# A nanobody on the helices of a Dam-replacing protein HTH domain

An isoleucine sits on the first helix of this target, an oily side chain with glutamates to one side and an arginine and a lysine to the other. The target is a Dam-replacing protein HTH domain-containing protein, possibly just one domain of it, and the binder is a 113-residue nanobody. All structures and binding effects here came from computation, not experiment.

Target sequence: MSIEEAIIRVFKNKPNKIFAVQEIYSDFEEYYDLSDYQRQLDSNHPQPRFHHEIRSVLAKLEHDGIIIRIGRNERKLAKNT

Starting nanobody: QVQLQESGGGLVQPGGSLRLSCAASGTSFNALLMGWYRQAPGKERELVASIFDDGDANYAESVEGRFTISRDNVKNTLYLQMNSLKPEDTAMYYCRDWFTSSWGQGTQVTVSS

In silico complex, binder last:
């Protein structure tokens, strides 16, 4: 399962939820087995390396309108009908 | 490996309708997320509509209420029904599995009086 697929499953599992980004990080681990390298803190930032990978995918999903940003730190699945 | 072919484009008057089709071939049509994109001359490509494998669909604000995306997983076919067409809908339309990076030839839609 790819990182992109796992993030989509996080949103699809709770399709009406407004996620704080921290909730995405924790729910993601239910679908994806992180390596020791991915769990390490980023040398340039006090966050695990996998957080950077997730944020990159979230930006892709937002750009395509598949998820929407509700506030500074909140995302939800885009849904029309 | 999935290969996608768009069809159904053409020239239509404002207010008219078109139905685009996207036939999938290759291994299987079980993509978790499929979409229709469009690119007008001089503009960036934009996602117009997307649909999950369970039929949940999303639309760009500019087409909501006028366009309907659907998929037939038995026929391996994705559709875009376009109603109340406007000149600003003029573009090359592409279907795509969200997880792939390749684009097909597309099908041209031209809305002109």
């Amino acid at each position: 399962m790819s990182i992109e697929e796992a993030i989509i499953r996080v949103f699809k599992n709770k399709p009406n939820k407004i996620f704080a980004v921290q909730e995405i990080y924790s729910d993601f681990e239910e679908y994806y087995d992180l390596s020791d390298y991915q769990r390490q803190l980023d040398s340039n930032h006090p966050q695990p390396r996998f957080h950077h990978e997730i944020r990159s995918v979230l930006a892709k999903l937002e750009h395509d309108g598949i998820i929407i940003r509700i506030g500074r730190n909140e995302r939800k699945l885009a849904k029309n009908t | 490996q999935v290969q996608l072919q768009e069809s159904g484009g053409g020239l239509v008057q404002p207010g008219g309708s078109l139905r685009l089709s996207c036939a999938a071939s290759g291994t299987s049509f079980n993509a978790l997320l499929m979409g229709w994109y469009r690119q007008a001359p001089g503009k960036e490509r934009e996602l117009v509509a997307s649909i999950f494998d369970d039929g949940d669909a999303n639309y760009a604000e500019s087409v909501e209420g006028r366009f309907t995306i659907s998929r037939d997983n038995v026929k391996n076919t994705l559709y875009l029904q376009m109603n109340s067409l406007k000149p600003e809908d003029t573009a090359m339309y592409y279907c795509r599995d969200w997880f792939t990076s390749s684009w097909g030839q597309g099908t041209q839609v031209t809305v002109s009086s």

Numbering runs sequentially along each chain, without an antibody scheme. The isoleucine is the target's I8, and in the starting model the nanobody's L32, F52, W98 and F99 gathered around it. The nanobody's D54 and D56 paired with target K12, while its Y37 and W98 hydrogen-bonded to target D64. Each variant carried one nanobody mutation and was compared with the reference, the best design up to that point.

## Along the target's first helix

The F99V variant's predicted grip on the target was tighter than before. In CDR3, the phenylalanine had lain against the target's E4, E5 and I8, whereas valine touched only E5. Elsewhere, the nanobody's R96 gained a salt bridge to target D64. Removing the bulky ring may have let the loop settle where that charge pair could form. F99V became the reference and was carried into every later variant.

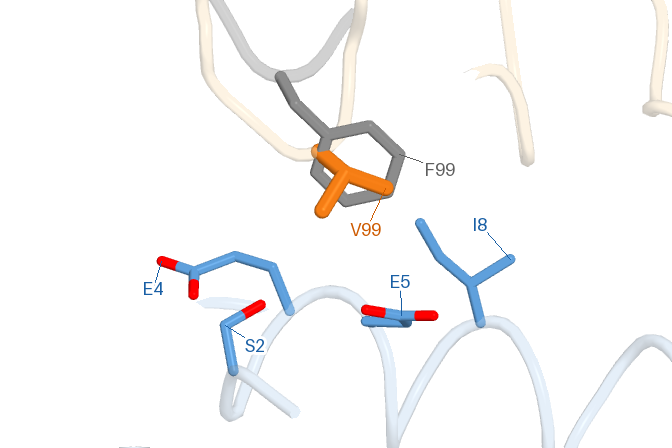
F99V, with the old side chain in gray, the new one in orange and target residues S2, E4, E5 and I8 in blue. Throughout, dashed lines are the polar contacts of just the one model drawn; the text goes by what most predictions agree on, which may be fewer bonds.

Variant L32V behaved in the model as a severely compromised binder. In the reference, this CDR1 leucine rested against the target's E5, I8 and R9. With valine, the nanobody could not be placed with confidence. Valine is also hydrophobic, but it is shorter and branches next to the backbone, so it probably could not reach the helix as leucine did.

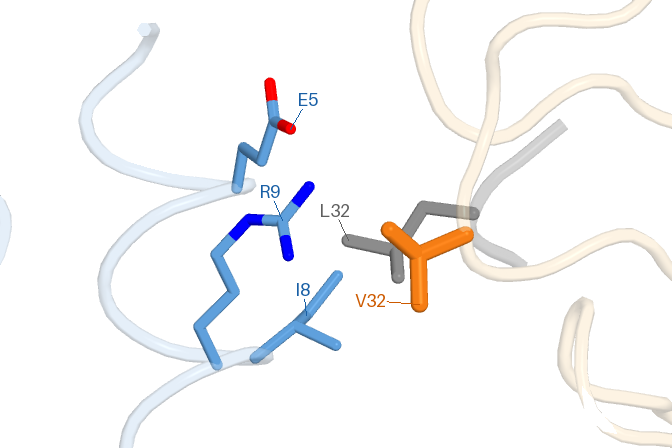
L32V laid onto the reference pose, with target E5, I8 and R9.

It seemed that D54Y left predicted affinity far lower. The CDR2 aspartate had formed a salt bridge with target K12, and the tyrosine variant had no reliable binding position. A large neutral ring is likely a poor substitute for a carboxylate beside a lysine's positive charge.

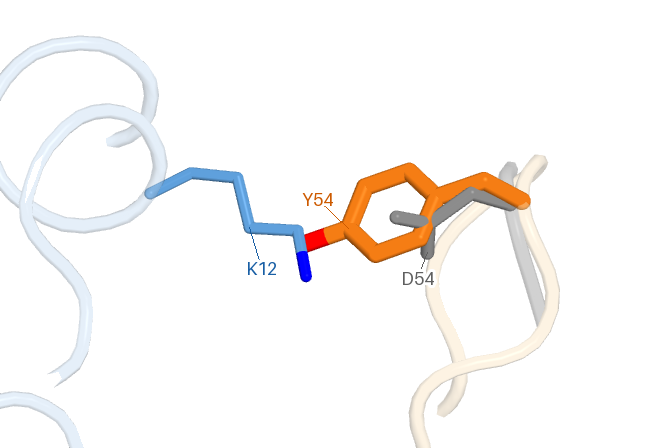
D54Y laid onto the reference pose, with target K12.

## CDR2, between the target's K12 and its tail

The N58M variant's computed grip was far looser. In the reference, this CDR2 asparagine leaned on target K79 and hydrogen-bonded to the backbone of N80, in the target's C-terminal tail. Methionine, long and flexible, gave no trustworthy complex. With no new contacts to inspect, the cause remained unclear.

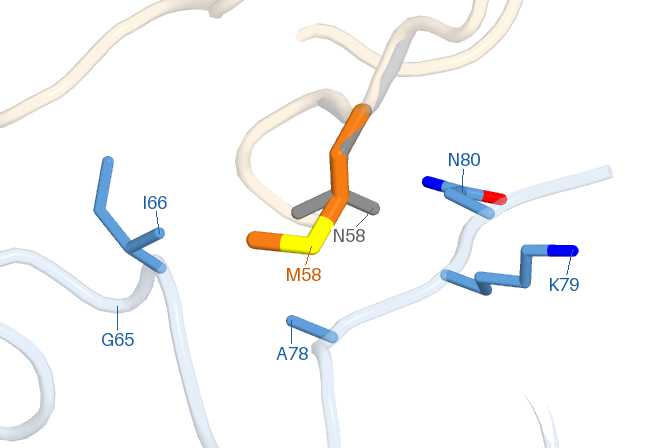
N58M laid onto the reference pose, with target G65, I66, A78, K79 and N80.

Variant A57E was predicted to be a poorer binder. The neighboring CDR2 alanine only grazed target N80, and glutamate did the same. The mutation added a charge without finding it a partner, but the unchanged contacts did not explain the loss.

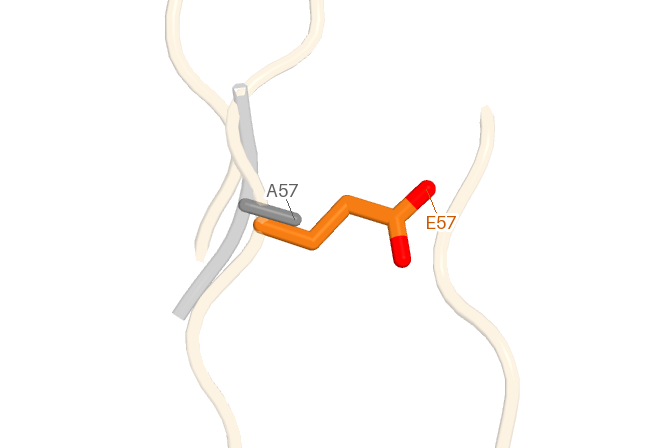
A57E, with no target residue close enough to be drawn.

D54L appeared to leave modelled affinity much lower. Leucine could not replace the aspartate's salt bridge to target K12, and the nanobody's placement became uncertain. Since leucine is much closer to aspartate in shape than tyrosine is, the two results together pointed to the missing negative charge. The nanobody's nearby D56 apparently could not compensate.

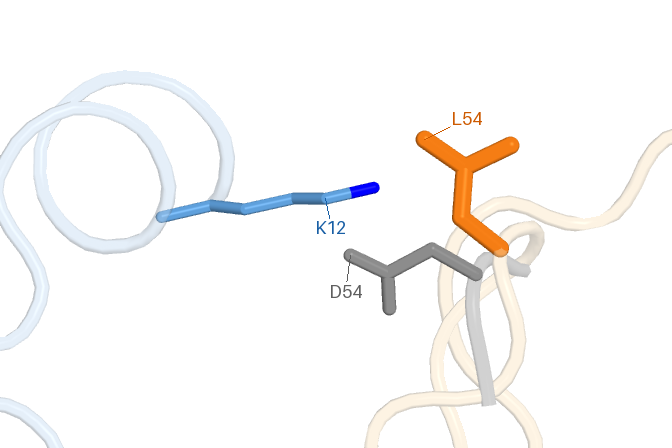
D54L beside target K12.

The F52V variant's hold on the target was predicted to be much weaker. This CDR2 phenylalanine had spanned I8 and K12 on the target's first helix and L77 on a strand. No dependable arrangement emerged with valine, which was presumably too small to cover that stretch. The shrinkage that helped at nanobody position 99 did not transfer here.

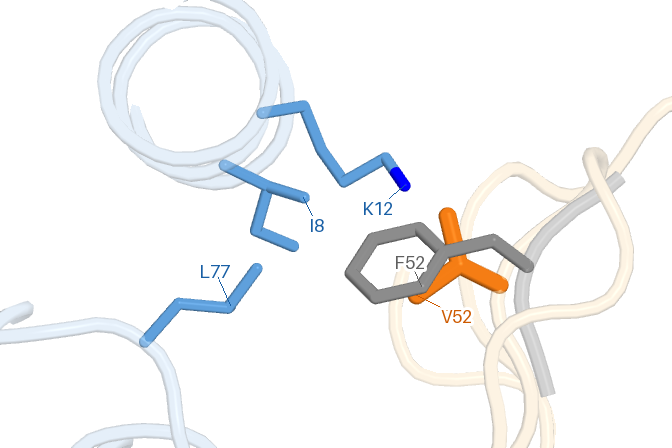
F52V with target I8, K12 and L77.

## The helical face from the target's E5 to D64

Variant L32N came out of the calculation as a far poorer binder. The leucine's contacts with target E5, I8 and R9 gave way to an unresolved binding mode. Asparagine has roughly leucine's branching pattern but ends in a polar amide, which probably sat badly against the hydrocarbon of I8.

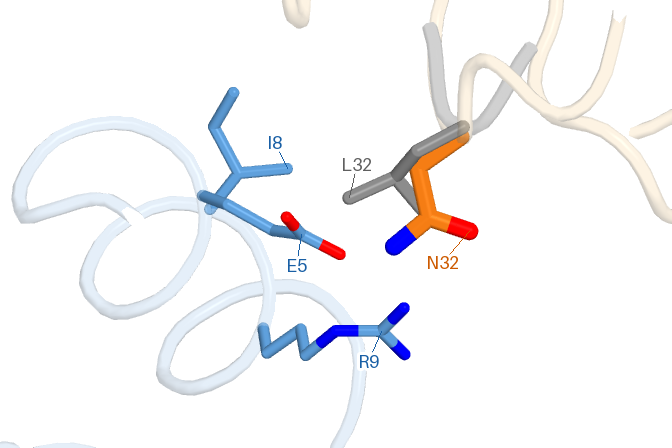
L32N laid onto the reference pose, with target E5, I8 and R9.

R96T seemed to lower predicted affinity sharply. This CDR3 arginine had supplied the salt bridge to target D64 that appeared with F99V. Threonine has neither its reach nor its charge, and the model could not settle on a complex, suggesting that the reference relied on this ion pair.

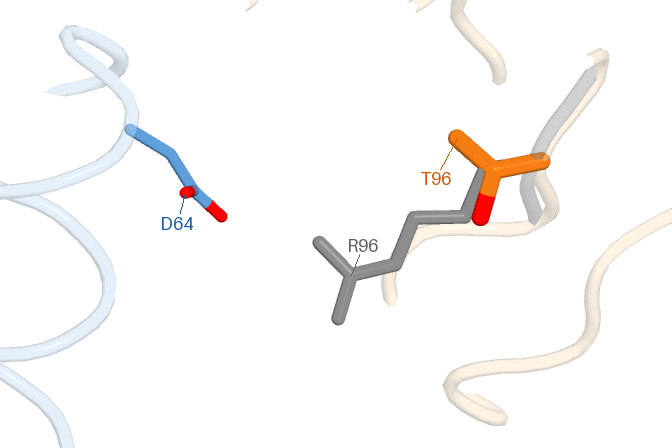
R96T laid onto the reference pose, with target D64.

The N30Y variant's modelled grip was much looser. The CDR1 asparagine had only brushed target E5, yet tyrosine left no convincing fit. So faint a contact could not account for the result. The ring may have crowded the helix or changed the shape of the loop carrying the nanobody's L32.

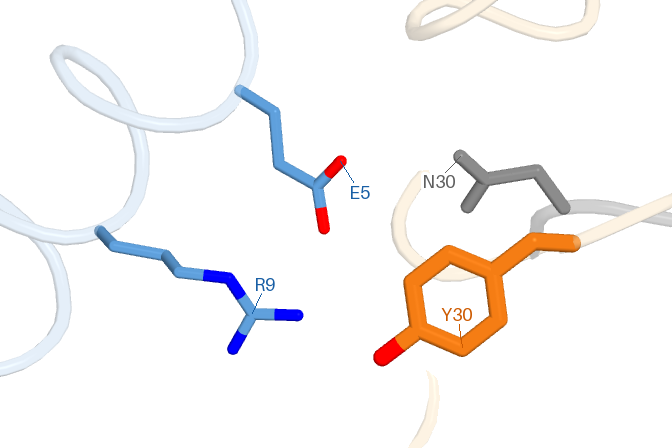
N30Y laid onto the reference pose, with target E5 and R9.

Variant L32D was computed to be a badly weakened binder. Where leucine had met target E5, I8 and R9, aspartate yielded no credible docking. Although R9 might look like a partner for an acid, the same spot also faces the acidic E5 and nonpolar I8, both likely to be unwelcoming.

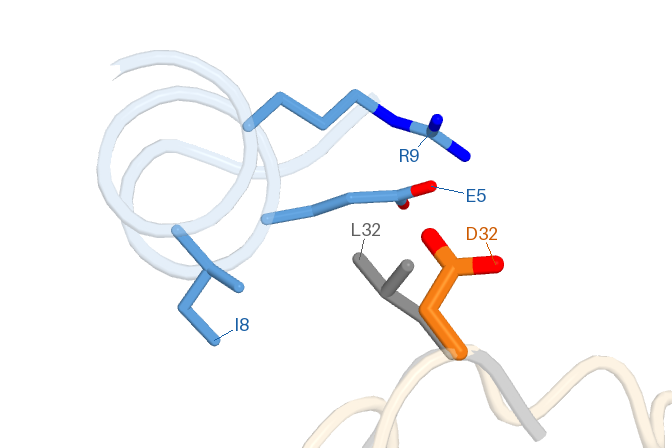
L32D laid onto the reference pose, with target E5, I8 and R9.

L32S appeared to leave expected affinity far lower. Serine removed most of the side chain that had covered target E5, I8 and R9, and the nanobody's position was again in doubt. Being both small and polar, it probably combined the drawbacks of valine and asparagine.

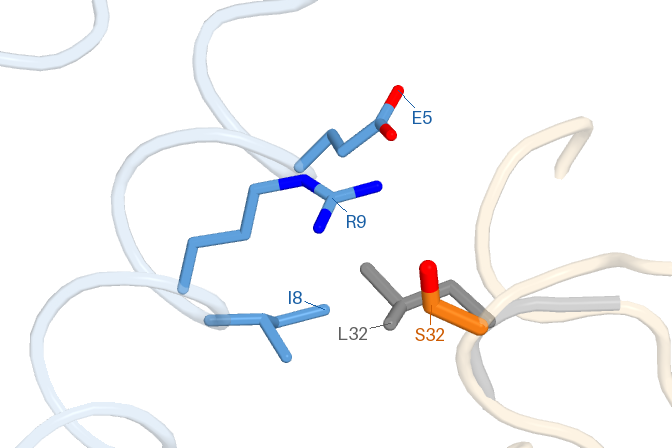
L32S laid onto the reference pose, with target E5, I8 and R9.

The R96L variant's predicted hold was far weaker. Leucine offered more bulk than threonine but no way to keep the salt bridge to target D64, and it too produced no reliable complex. The position seemed to call for a long, positively charged side chain.

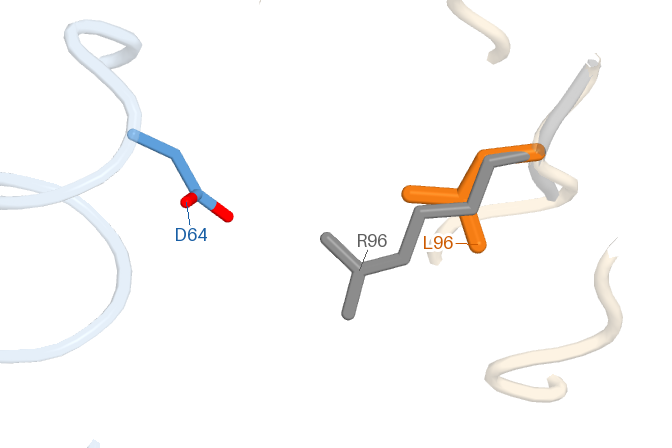
R96L laid onto the reference pose, with target D64.

Variant W98N behaved computationally as a heavily impaired binder. This CDR3 tryptophan had nestled among the target's E4, I8, K60, L61 and I66 while hydrogen-bonding to D64. With asparagine, no clear binding mode remained. An amide can still donate a hydrogen bond, but it presumably could not replace the broad indole ring between the helices.

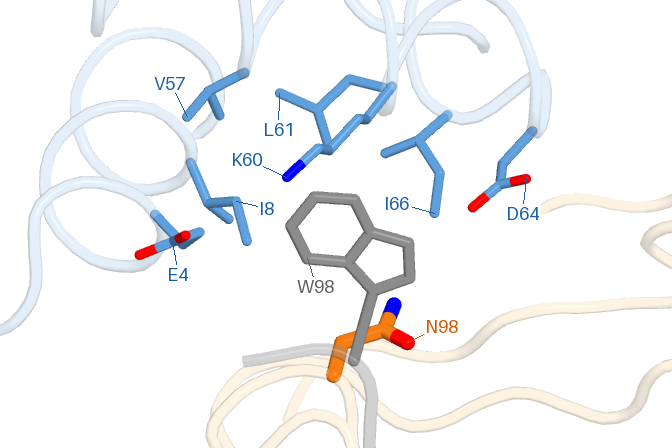
W98N laid onto the reference pose, with target E4, I8, V57, K60, L61, D64 and I66.

V99R seemed to leave computed affinity much lower. The valine had rested against target E5, and although arginine might have paired with that glutamate, the variant could not be positioned reliably. Valine's advantage over both phenylalanine and arginine suggested that this part of CDR3 preferred a compact side chain.

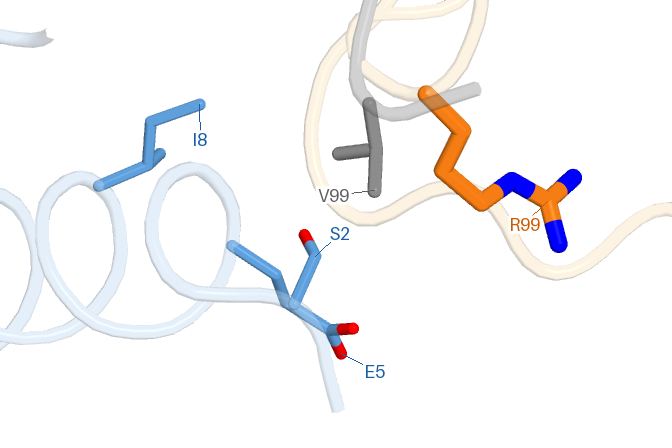
V99R with target S2, E5 and I8.

## The target's tail and the rim of its first helix

The Y59H variant's grip was predicted to be far looser. This CDR2 tyrosine had made only glancing contact with target N80, and histidine left the complex poorly defined. The contacts did not explain so large a drop, though the tyrosine may have helped support the nanobody's own structure.

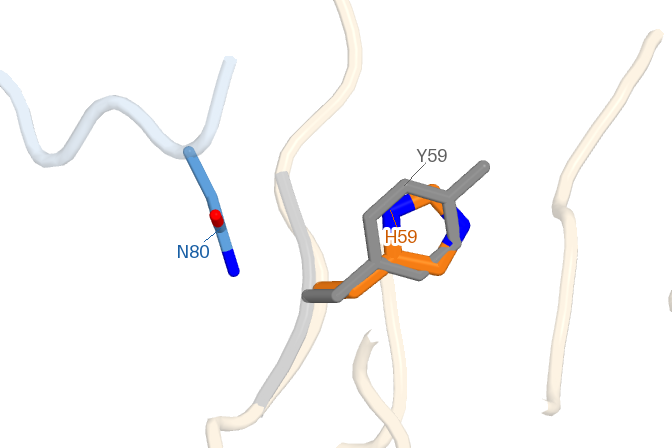
Y59H laid onto the reference pose, with target N80.

Variant L32F was modelled as a weaker binder, though the loss was milder than with the other substitutions there. Phenylalanine kept leucine's contacts with target I8 and R9, lost E5 and reached K12. A large hydrophobic group was apparently enough to preserve a defined complex, but the flat ring seemed to fit the helix less well than leucine.

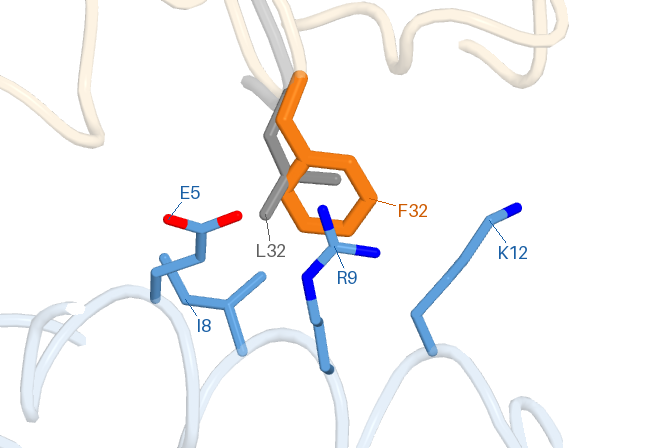
L32F with target E5, I8, R9 and K12.

N58L appeared to leave predicted affinity far higher. Leucine gave up the asparagine's hydrogen bond to the target's N80 backbone, kept the contact with K79 and added one with A78. The nanobody's Y59 also settled against N80. Hydrophobicity alone could not be the reason, given how methionine had fared. More likely, leucine's shorter, branched shape fitted against the alanine and the hydrocarbon stem of the lysine. This variant became the reference.

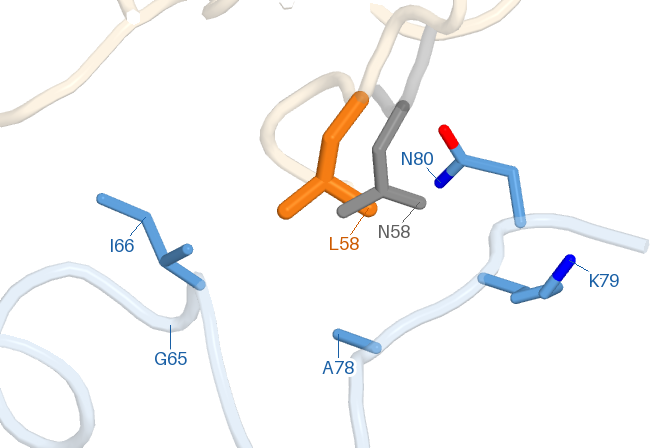
N58L with target G65, I66, A78, K79 and N80.

## The whole interface

The best design was F99V+N58L, predicted to bind far better than the starting nanobody, with a confidently modelled interface.

Final nanobody: QVQLQESGGGLVQPGGSLRLSCAASGTSFNALLMGWYRQAPGKERELVASIFDDGDALYAESVEGRFTISRDNVKNTLYLQMNSLKPEDTAMYYCRDWVTSSWGQGTQVTVSS

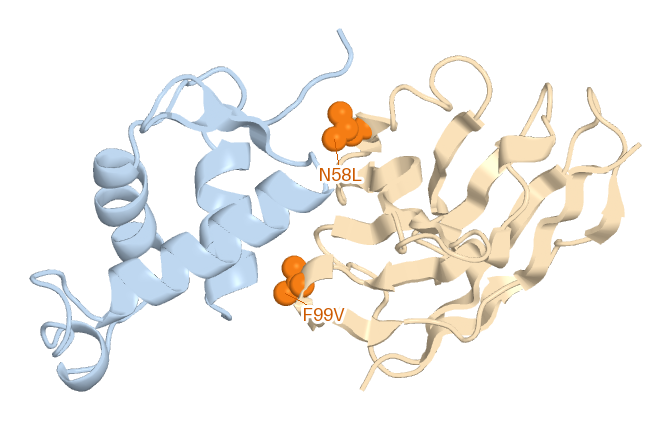
The final complex, with the target in pale blue, the nanobody in pale orange and the side chains changed by F99V+N58L as orange spheres.

The predictions favored a hydrophobic center around the target's I8, built from the nanobody's L32, F52 and W98. Leucine suited position 32 best of the residues tried, while 52 and 98 appeared to need their large rings. A compact valine was preferred at 99. The nanobody's L33 also touched target I8 and I66, but was never varied.

Beside that center, the models favored opposite charges: the nanobody's D54 and D56 facing target K12, and its R96 facing target D64, which also took hydrogen bonds from nanobody Y37 and W98. At the target's tail, they preferred leucine at nanobody position 58, against target A78 and K79. Target N80 was hydrogen-bonded by the backbone of the nanobody's Y59 and by its framework residue E64.

On the nanobody, the predictions argued against small or polar residues at 32, shrinking 52 or 98, removing the charge at 54 or 96, methionine at 58 and bulk at 99. They also favored leaving N30, A57 and Y59 as they were, since the mutations tried there all lowered predicted affinity even though those residues had scarcely met the target.